# Shaping a minibinder against a holo-ACP synthase

A tyrosine on a glycine-rich strand marked one end of the binding site on the target, the malonate decarboxylase-specific holo-ACP synthase of Mycolicibacterium. Nearby loops added a phenylalanine, a histidine, more tyrosines and several charged residues.

Target sequence: MSTTYVPLTLGELVAHLRELGDAPVRGLSGNVHSHRAFYDRSATEPTDDVRNGAWLAEAYSAEIDTPLPGYGGGQYRVSADKVVYYARYGHDGPVIIGFERAADGVHELVLLDDRYRL

Starting 74-residue minibinder: QSLFEFYKLILELLIENFSILAKNNLKKEFDILMDNYEIFVDQYDKNEKFLSKEERDIADELFDKIAKIIDGYQ

Here is the predicted structure of the unmutated complex.
Amino acid sequence: MSTTYVPLTLGELVAHLRELGDAPVRGLSGNVHSHRAFYDRSATEPTDDVRNGAWLAEAYSAEIDTPLPGYGGGQYRVSADKVVYYARYGHDGPVIIGFERAADGVHELVLLDDRYRL
Amino acid sequence: QSLFEFYKLILELLIENFSILAKNNLKKEFDILMDNYEIFVDQYDKNEKFLSKEERDIADELFDKIAKIIDGYQ
């Protein structure tokens, strides 16, 4: 069974990014929020920016278990052990299953639309 | 398209109910509606493949309205 088809948790994403070190990665913002406004799910905000893996790993690590504002004056926290979706705040999106080094040397996300895995 | 018409009706009712609960600061009721909304979303996702692209695009606009109401409820 190949791990390339298993959705990454936020913690696994961080670990991969640390392994990438100074290597450039396209598409990751370092910002985490609820997925589709469900606080027991998490997503990372998409971007076109390129950032190094170590910087991204530190940005995501800083948000894990940190209180975030919720509706009605509430709070929630994102957890390292939850699958992280690739989606704008409030929207659905695919899961992340890995990275692929493009011809220009920048690492790209490998995404899988979770809705079709049933 | 009875499946889509059913989902559209539910989404429109959700928009109205989320809006009313947020405007009246009825957080306990809002939490309950969120639980039901999550169940609906999971069922919609399983059946999304039976909808046309046009139907999915309409539903996405309604989902976006709901997300904006939730985001705006401070």

Every structure and outcome here was computed, and none was confirmed by experiment.

The binder's second helix ran from the target's Y71 past F38 to the target arginines R41, R36 and R115. Its third helix met the target's H91 and Y89, and its tail lay along the target's G72 and G73. Each mutant was made from the best design so far, and its substitutions were carried forward only if predicted binding improved.

## The aromatic residues and the strand edge

The first mutant was V41Q+D71N. The binder's V41, in helix 2, had rested against the target's F38, while D71, in helix 3, had hydrogen-bonded to the target's Y89. Of the two designs, the starting one was predicted to be by far the better binder. The mutant could not be placed reliably on the target. A polar glutamine may have suited the phenyl ring poorly, but neither substitution was tested alone.

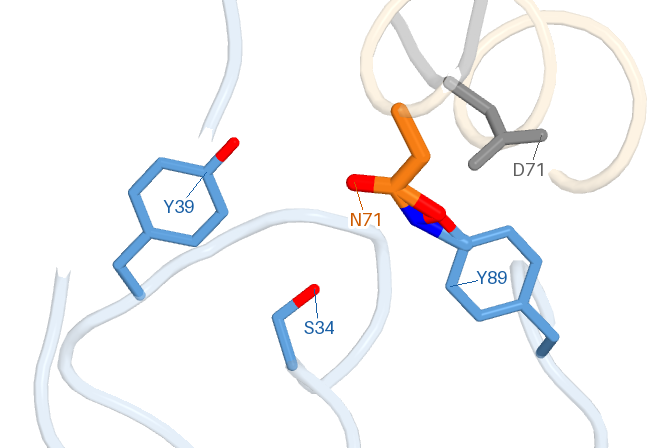
D71N beside target S34, Y39 and Y89, with the old side chain gray, the new one orange and the target's residues blue. Each close-up shows one of several predicted models, with close polar atoms joined by dashes; the discussion ignores those that don't recur across predictions.

In D31M+Q74N, the binder's D31 had hydrogen-bonded to the target's Y71, and its terminal Q74 had paired backbone to backbone with the target's G73. Computed binding was far weaker than that of the best design so far. No dependable complex emerged, possibly in part because methionine could not reproduce the aspartate's polar contact.

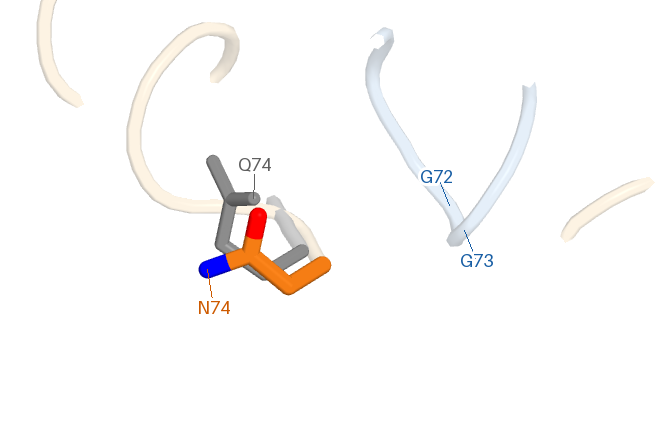
Q74N near target G72 and G73.

E38S+D71K replaced the binder's E38, which had touched the target's F38 and formed a salt bridge with its R41, and D71, the partner of target Y89. This mutant was predicted to bind more loosely. Serine still touched F38 and lysine still touched Y89, but the salt bridge and hydrogen bond vanished, as did a bridge from binder E48 to target R115. These polar losses may have added up.

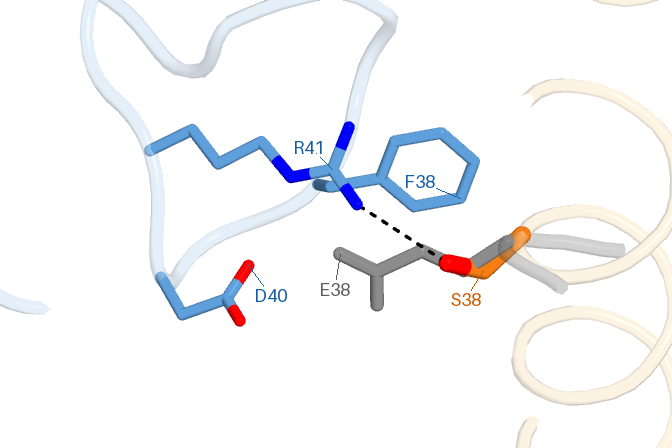
E38S with target F38, D40 and R41.

F30V+Q74S changed the binder's F30, which had leaned on the target's Y71, and the tail residue paired with target G73. The prediction was a large regression, with no trustworthy binding mode. Valine was perhaps too short to cover the tyrosine as the ring had, though the tail could also have contributed.

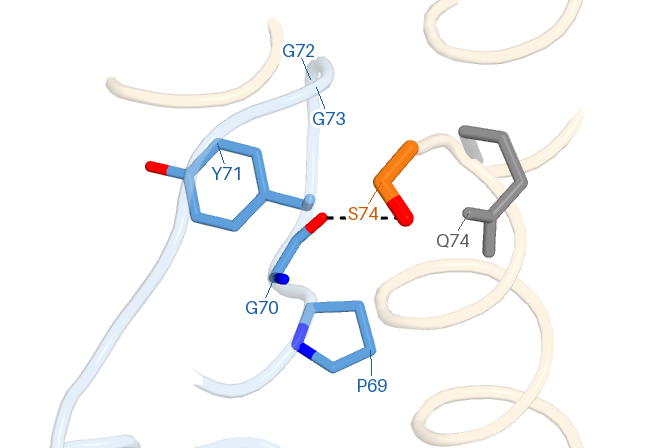
Q74S beside the target stretch from P69 to G73.

I70T+Q74P altered the same tail position along with the binder's I70, which had nestled against the target's A37 and Y71. According to the structural model, the pair greatly decreased binding, and the binder's placement became uncertain. Either change could have been responsible, since threonine offers less nonpolar surface and proline restricts the backbone and lacks an amide hydrogen.

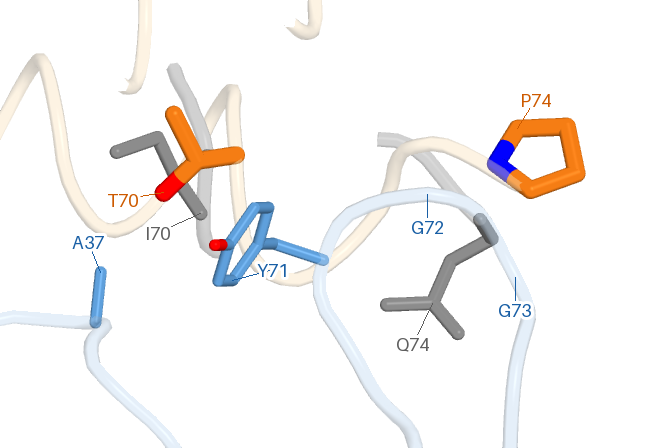
I70T+Q74P with target A37, Y71, G72 and G73.

In F30E+M34F, both original helix 2 residues had touched the target's Y71, and M34 had also reached its F38. The prediction favored the best design so far over this mutant. Both new side chains met Y71, but F34 missed F38 and the binder shifted. Binder Y37 and D60 gained hydrogen bonds to the target's R36 backbone and H91, while binder K27 left the strand and D31 lost its bond to Y71. A charge and a rigid ring probably fitted this patch less well.

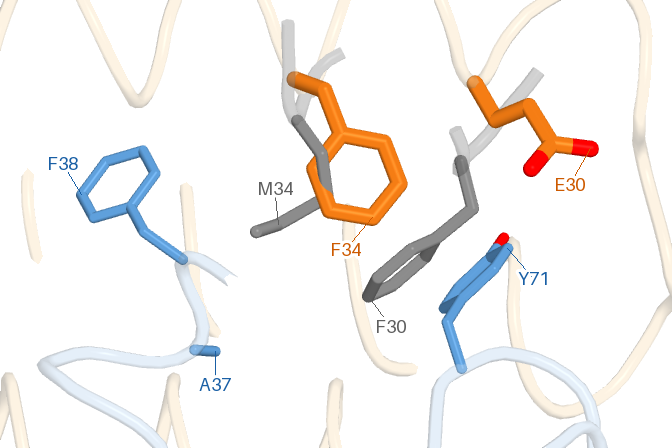
F30E+M34F among target A37, F38 and Y71.

D31Q+M34K exchanged the binder's hydrogen-bonding partner for target Y71 and the methionine spanning target Y71 and F38. Binding was computed to be far weaker, and no credible arrangement was found. Lysine is about as long as methionine, but placing its charge between two aromatic rings was plausibly costly.

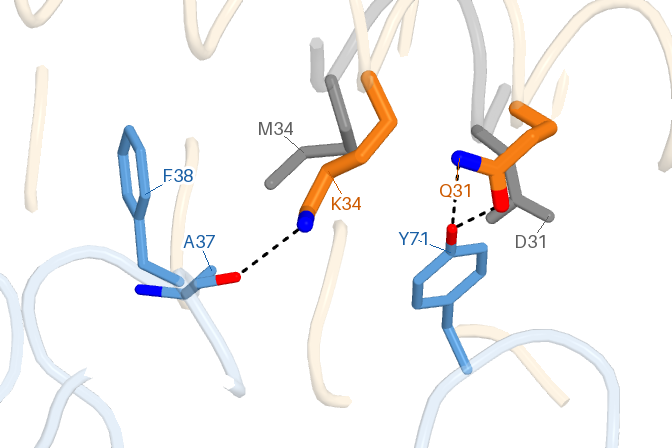
D31Q+M34K with target A37, F38 and Y71.

## The charged loops and the histidine

E38L+D64A removed two binder acids: E38, bridged to the target's R41 but also close to its negative D40, and D64 in helix 3, hydrogen-bonded to its H91. Predicted binding was about on par with the best design so far. Leucine lay against target F38, and alanine only grazed the histidine's loop. Binder M34 and Y37 lost contact with F38, but Y37 and E48 gained polar contacts with target R36, which may have compensated.

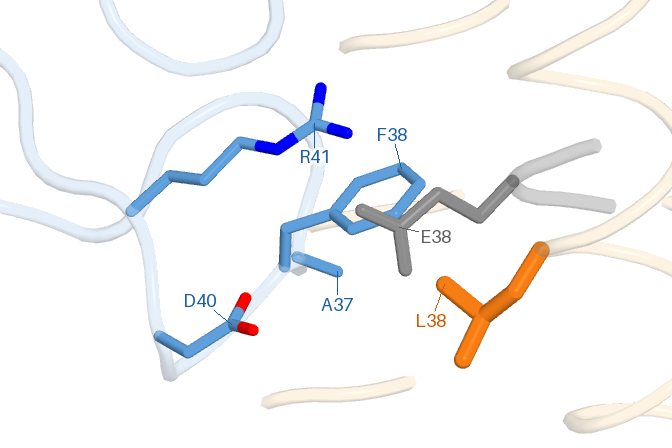
E38L beside target A37, F38, D40 and R41.

E38S+D64N put neutral polar residues in place of those same partners of target R41 and H91. The model showed essentially no change in binding. Serine scarcely reached target F38, whereas asparagine touched target G90 and H91 and made a backbone hydrogen bond with G90. Binder D60 also bonded to H91. Gains along this loop seemed able to offset the missing salt bridge.

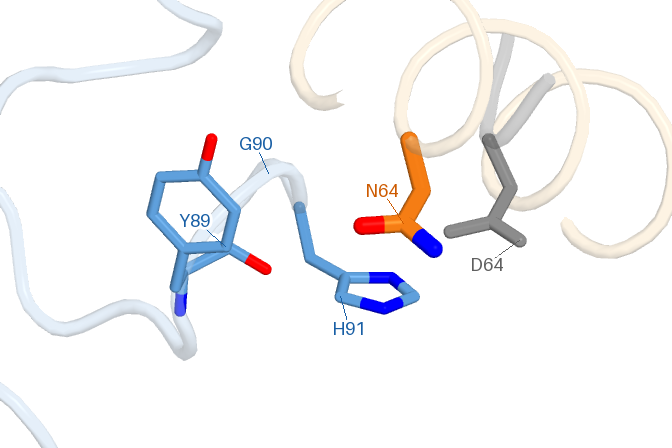
D64N with target Y89, G90 and H91.

K27R+E38D preserved both charges. The binder's K27 had lain against the target's Y71 and G72, and E38 against its F38 and R41. In the model, the pair decreased binding. Arginine bonded to the G72 backbone and aspartate kept the bridge to R41, but binder D42 lost its own bridge to R41 and D64 its bond to target H91. Even conservative substitutions could apparently disturb contacts elsewhere.

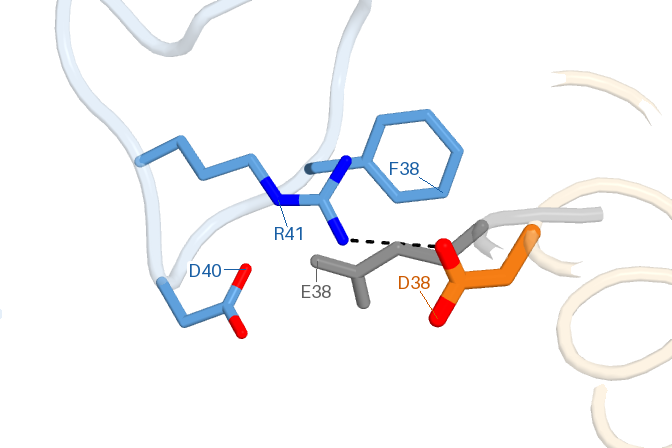
E38D near target F38, D40 and R41.

E38Q+E48K replaced two helix 2 glutamates that had formed salt bridges with the target's R41 and R115, respectively. Of the two designs, the best so far was the better predicted binder. Glutamine kept only its contact with target F38. Lysine paired with target D92 but sat close to target R36, so repulsion in this arginine-rich region may have contributed.

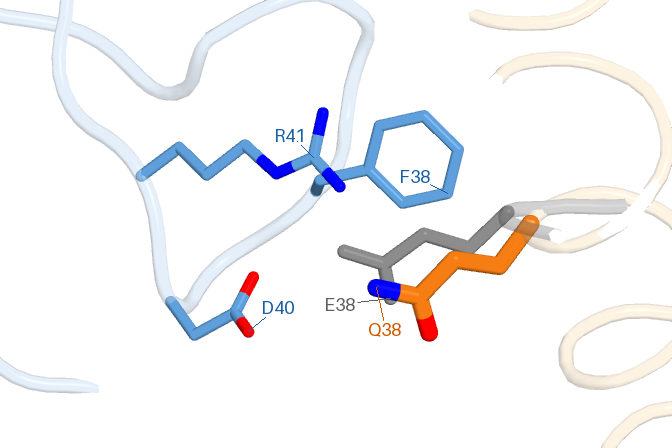
E38Q beside target F38, D40 and R41.

D31E+E38K lengthened the binder acid bonded to target Y71 and reversed the charge facing target R41. Modelled binding was weaker than that of the best design so far. Lysine found a salt bridge with target D40, while glutamate touched Y71 without a hydrogen bond. Binder K27 left that ring and bonded to the target's G72 backbone. The new contacts seemingly did not repay those lost.

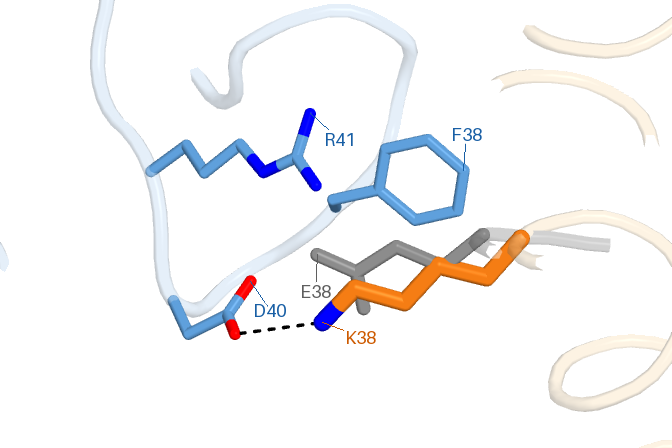
E38K with target F38, D40 and R41.

## The tyrosine strand and the outer loops

In M34I+Q74N, the binder's methionine had spanned the target's F38 and Y71, and its glutamine had bonded through the backbone to target G73. The mutant was expected to bind more loosely. Isoleucine reached only Y71, asparagine merely brushed target G72, and binder D64 parted from target H91. Like phenylalanine earlier, isoleucine missed F38, suggesting that spanning both rings called for a long, flexible chain.

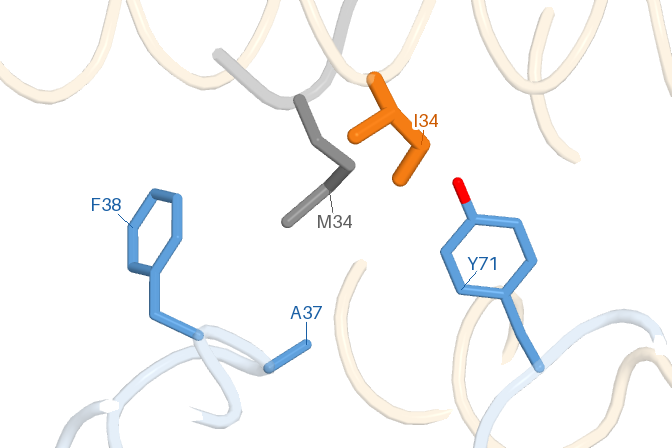
M34I among target A37, F38 and Y71.

K27A+D31L made two charged binder residues nonpolar. K27 had covered the target's Y71 and G72, and D31 had hydrogen-bonded to that tyrosine. The computed result was a large step backward, without a reliable complex to inspect. Shortening one side chain and removing the other's polar group probably left too little to hold the strand.

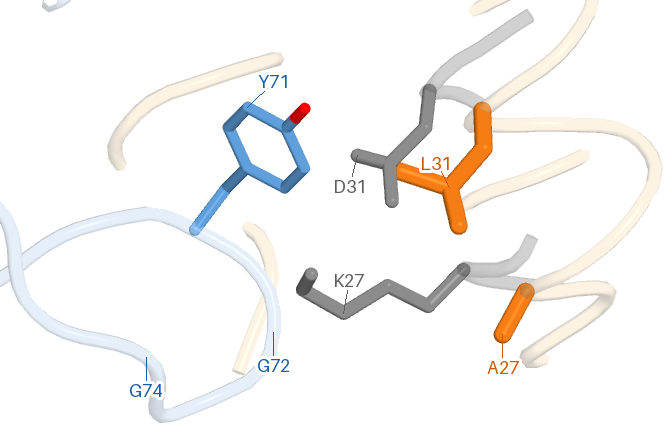
K27A+D31L with target Y71, G72 and G74.

E48T+D71N neutralized the binder's E48, which had formed a salt bridge with target R115, and D71, which had hydrogen-bonded to target Y89. According to the structural model, the pair increased binding, and this mutant became the best design so far, with both substitutions carried forward. Asparagine kept the bond and packing with Y89, while threonine hardly touched target R115 and Y116. These contacts did not explain the gain.

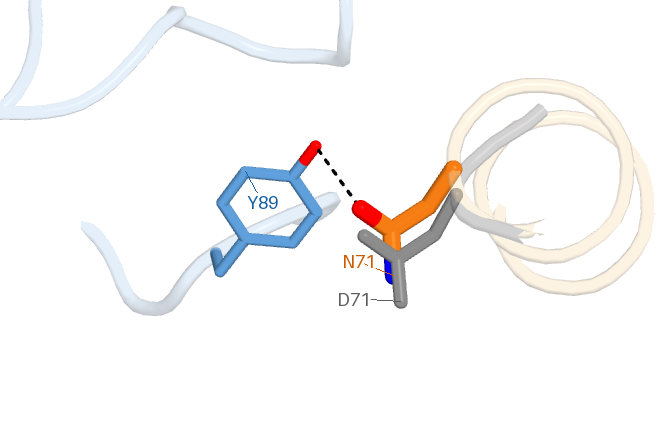
D71N beside target Y89.

On that background, D31E+D42N changed the binder acids that had bonded to the target's Y71 and bridged to its R41. The prediction strongly preferred the best design so far. Glutamate touched Y71 without bonding, and asparagine made a hydrogen bond to R41 in place of the salt bridge. Binder K27 and E38 also lost packing against Y71 and R41, respectively. Loosening both patches at once may explain the size of the drop.

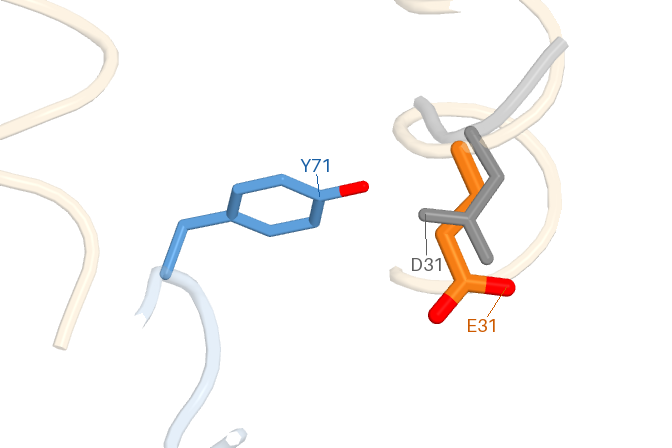
D31E beside target Y71.

F30T+E38A shrank two binder side chains, one that had rested on target Y71 and one that had engaged target F38 and R41. Predicted binding was far weaker, and the model settled on no convincing placement. Because a small residue at position 38 had been tolerated once, suspicion fell more on the lost ring, although its effect was not isolated.

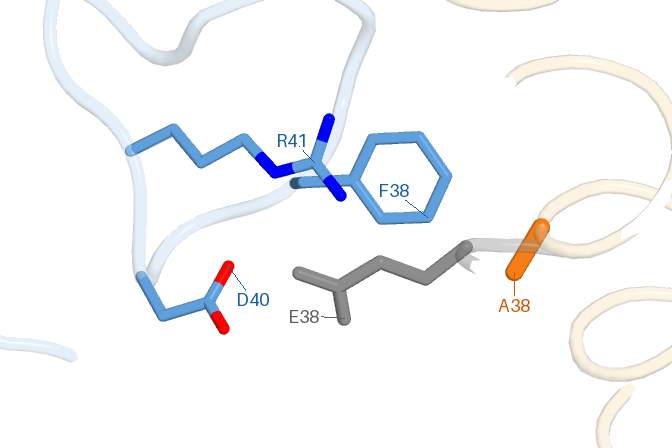
E38A with target F38, D40 and R41.

K27F+D42W introduced aromatic rings at the binder's K27, which had touched target Y71 and G72, and D42, which had paired with target R41. The mutant was predicted to bind much more loosely, and its contacts could not be assigned with confidence. A bulky tryptophan in place of a small, paired acid was one plausible cause, and the phenylalanine's share remained unknown.

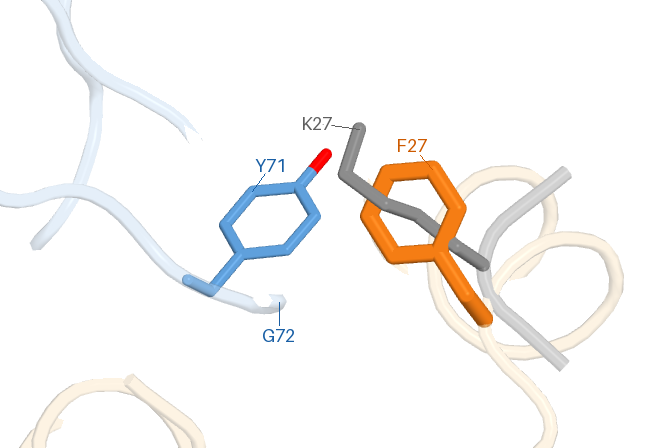
K27F near target Y71 and G72.

K27Y+D31E changed neighbors one turn apart on helix 2: the lysine lying against target Y71 and G72, and the aspartate bonded to Y71. The prediction was an improvement on the best design so far, and both substitutions were kept. The new tyrosine covered target Y71, G72 and also G74, while glutamate barely reached Y71. Binder M34, V41 and D45 gained packing against target A37, R36 and R115, respectively, though binder N71 lost a hydrogen bond to target Y89. Glycines leave their backbone exposed to a flat ring, so the tyrosine was the likelier source of the gain, especially as D31E had appeared in two poorer mutants. It was never tested alone, however.

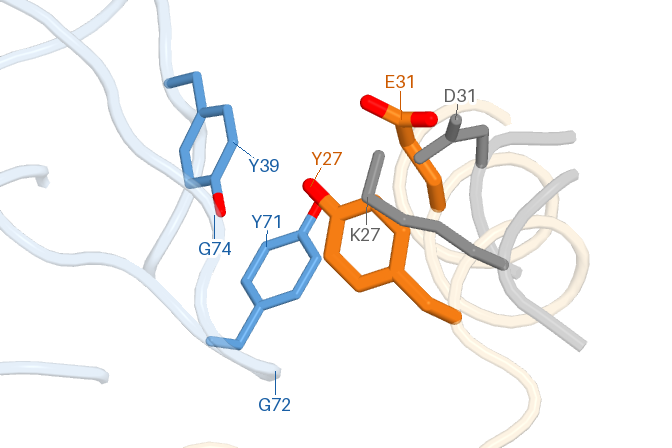
K27Y+D31E with target Y39, Y71, G72 and G74.

## The whole interface

The best design overall carried K27Y+D31E+E48T+D71N. It was predicted to bind far better than the starting design, with a confidently modelled interface.

Final sequence: QSLFEFYKLILELLIENFSILAKNNLYKEFEILMDNYEIFVDQYDKNTKFLSKEERDIADELFDKIAKIINGYQ

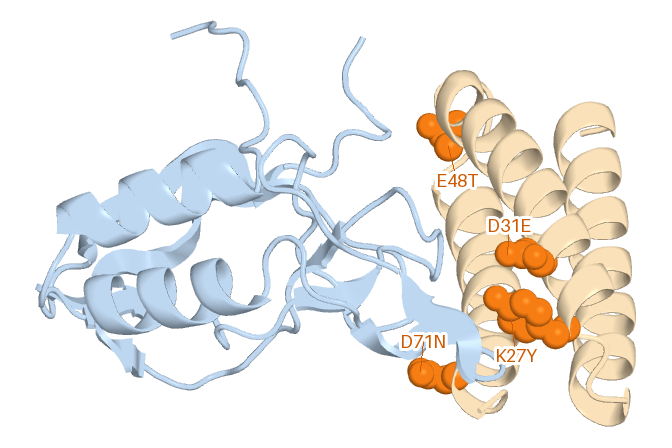
The final complex, with the target pale blue, the binder pale orange and the side chains that differ from the start as orange spheres.

The predictions favored a binder that surrounded the target's Y71 and F38 with aromatic and nonpolar side chains: tyrosine at 27, phenylalanine at 30, flexible methionine at 34, valine at 41 and isoleucine at 70, supported by the binder's Y37 and Y73. Around this core, the best design kept acids at 38, 42 and 45 facing target R41 and R36, an asparagine at 71 bonded to the backbone of target Y89, and a tail paired with target G72 and G73. On helix 3, R56, D60 and D64 made polar contacts with target Y116, R115 and H91.

Not every salt bridge appeared necessary, since binder positions 38 and 64 could change together at little predicted cost, and the best design had a neutral threonine at 48. The predictions argued against small or polar replacements in the core, lysines at 38, 48 or 71, removal of the acid at 42, and changes to the binder's Q74. Replacing D31 was favorable only alongside tyrosine at 27. Because all substitutions came in pairs, each of these single-position preferences remained an inference.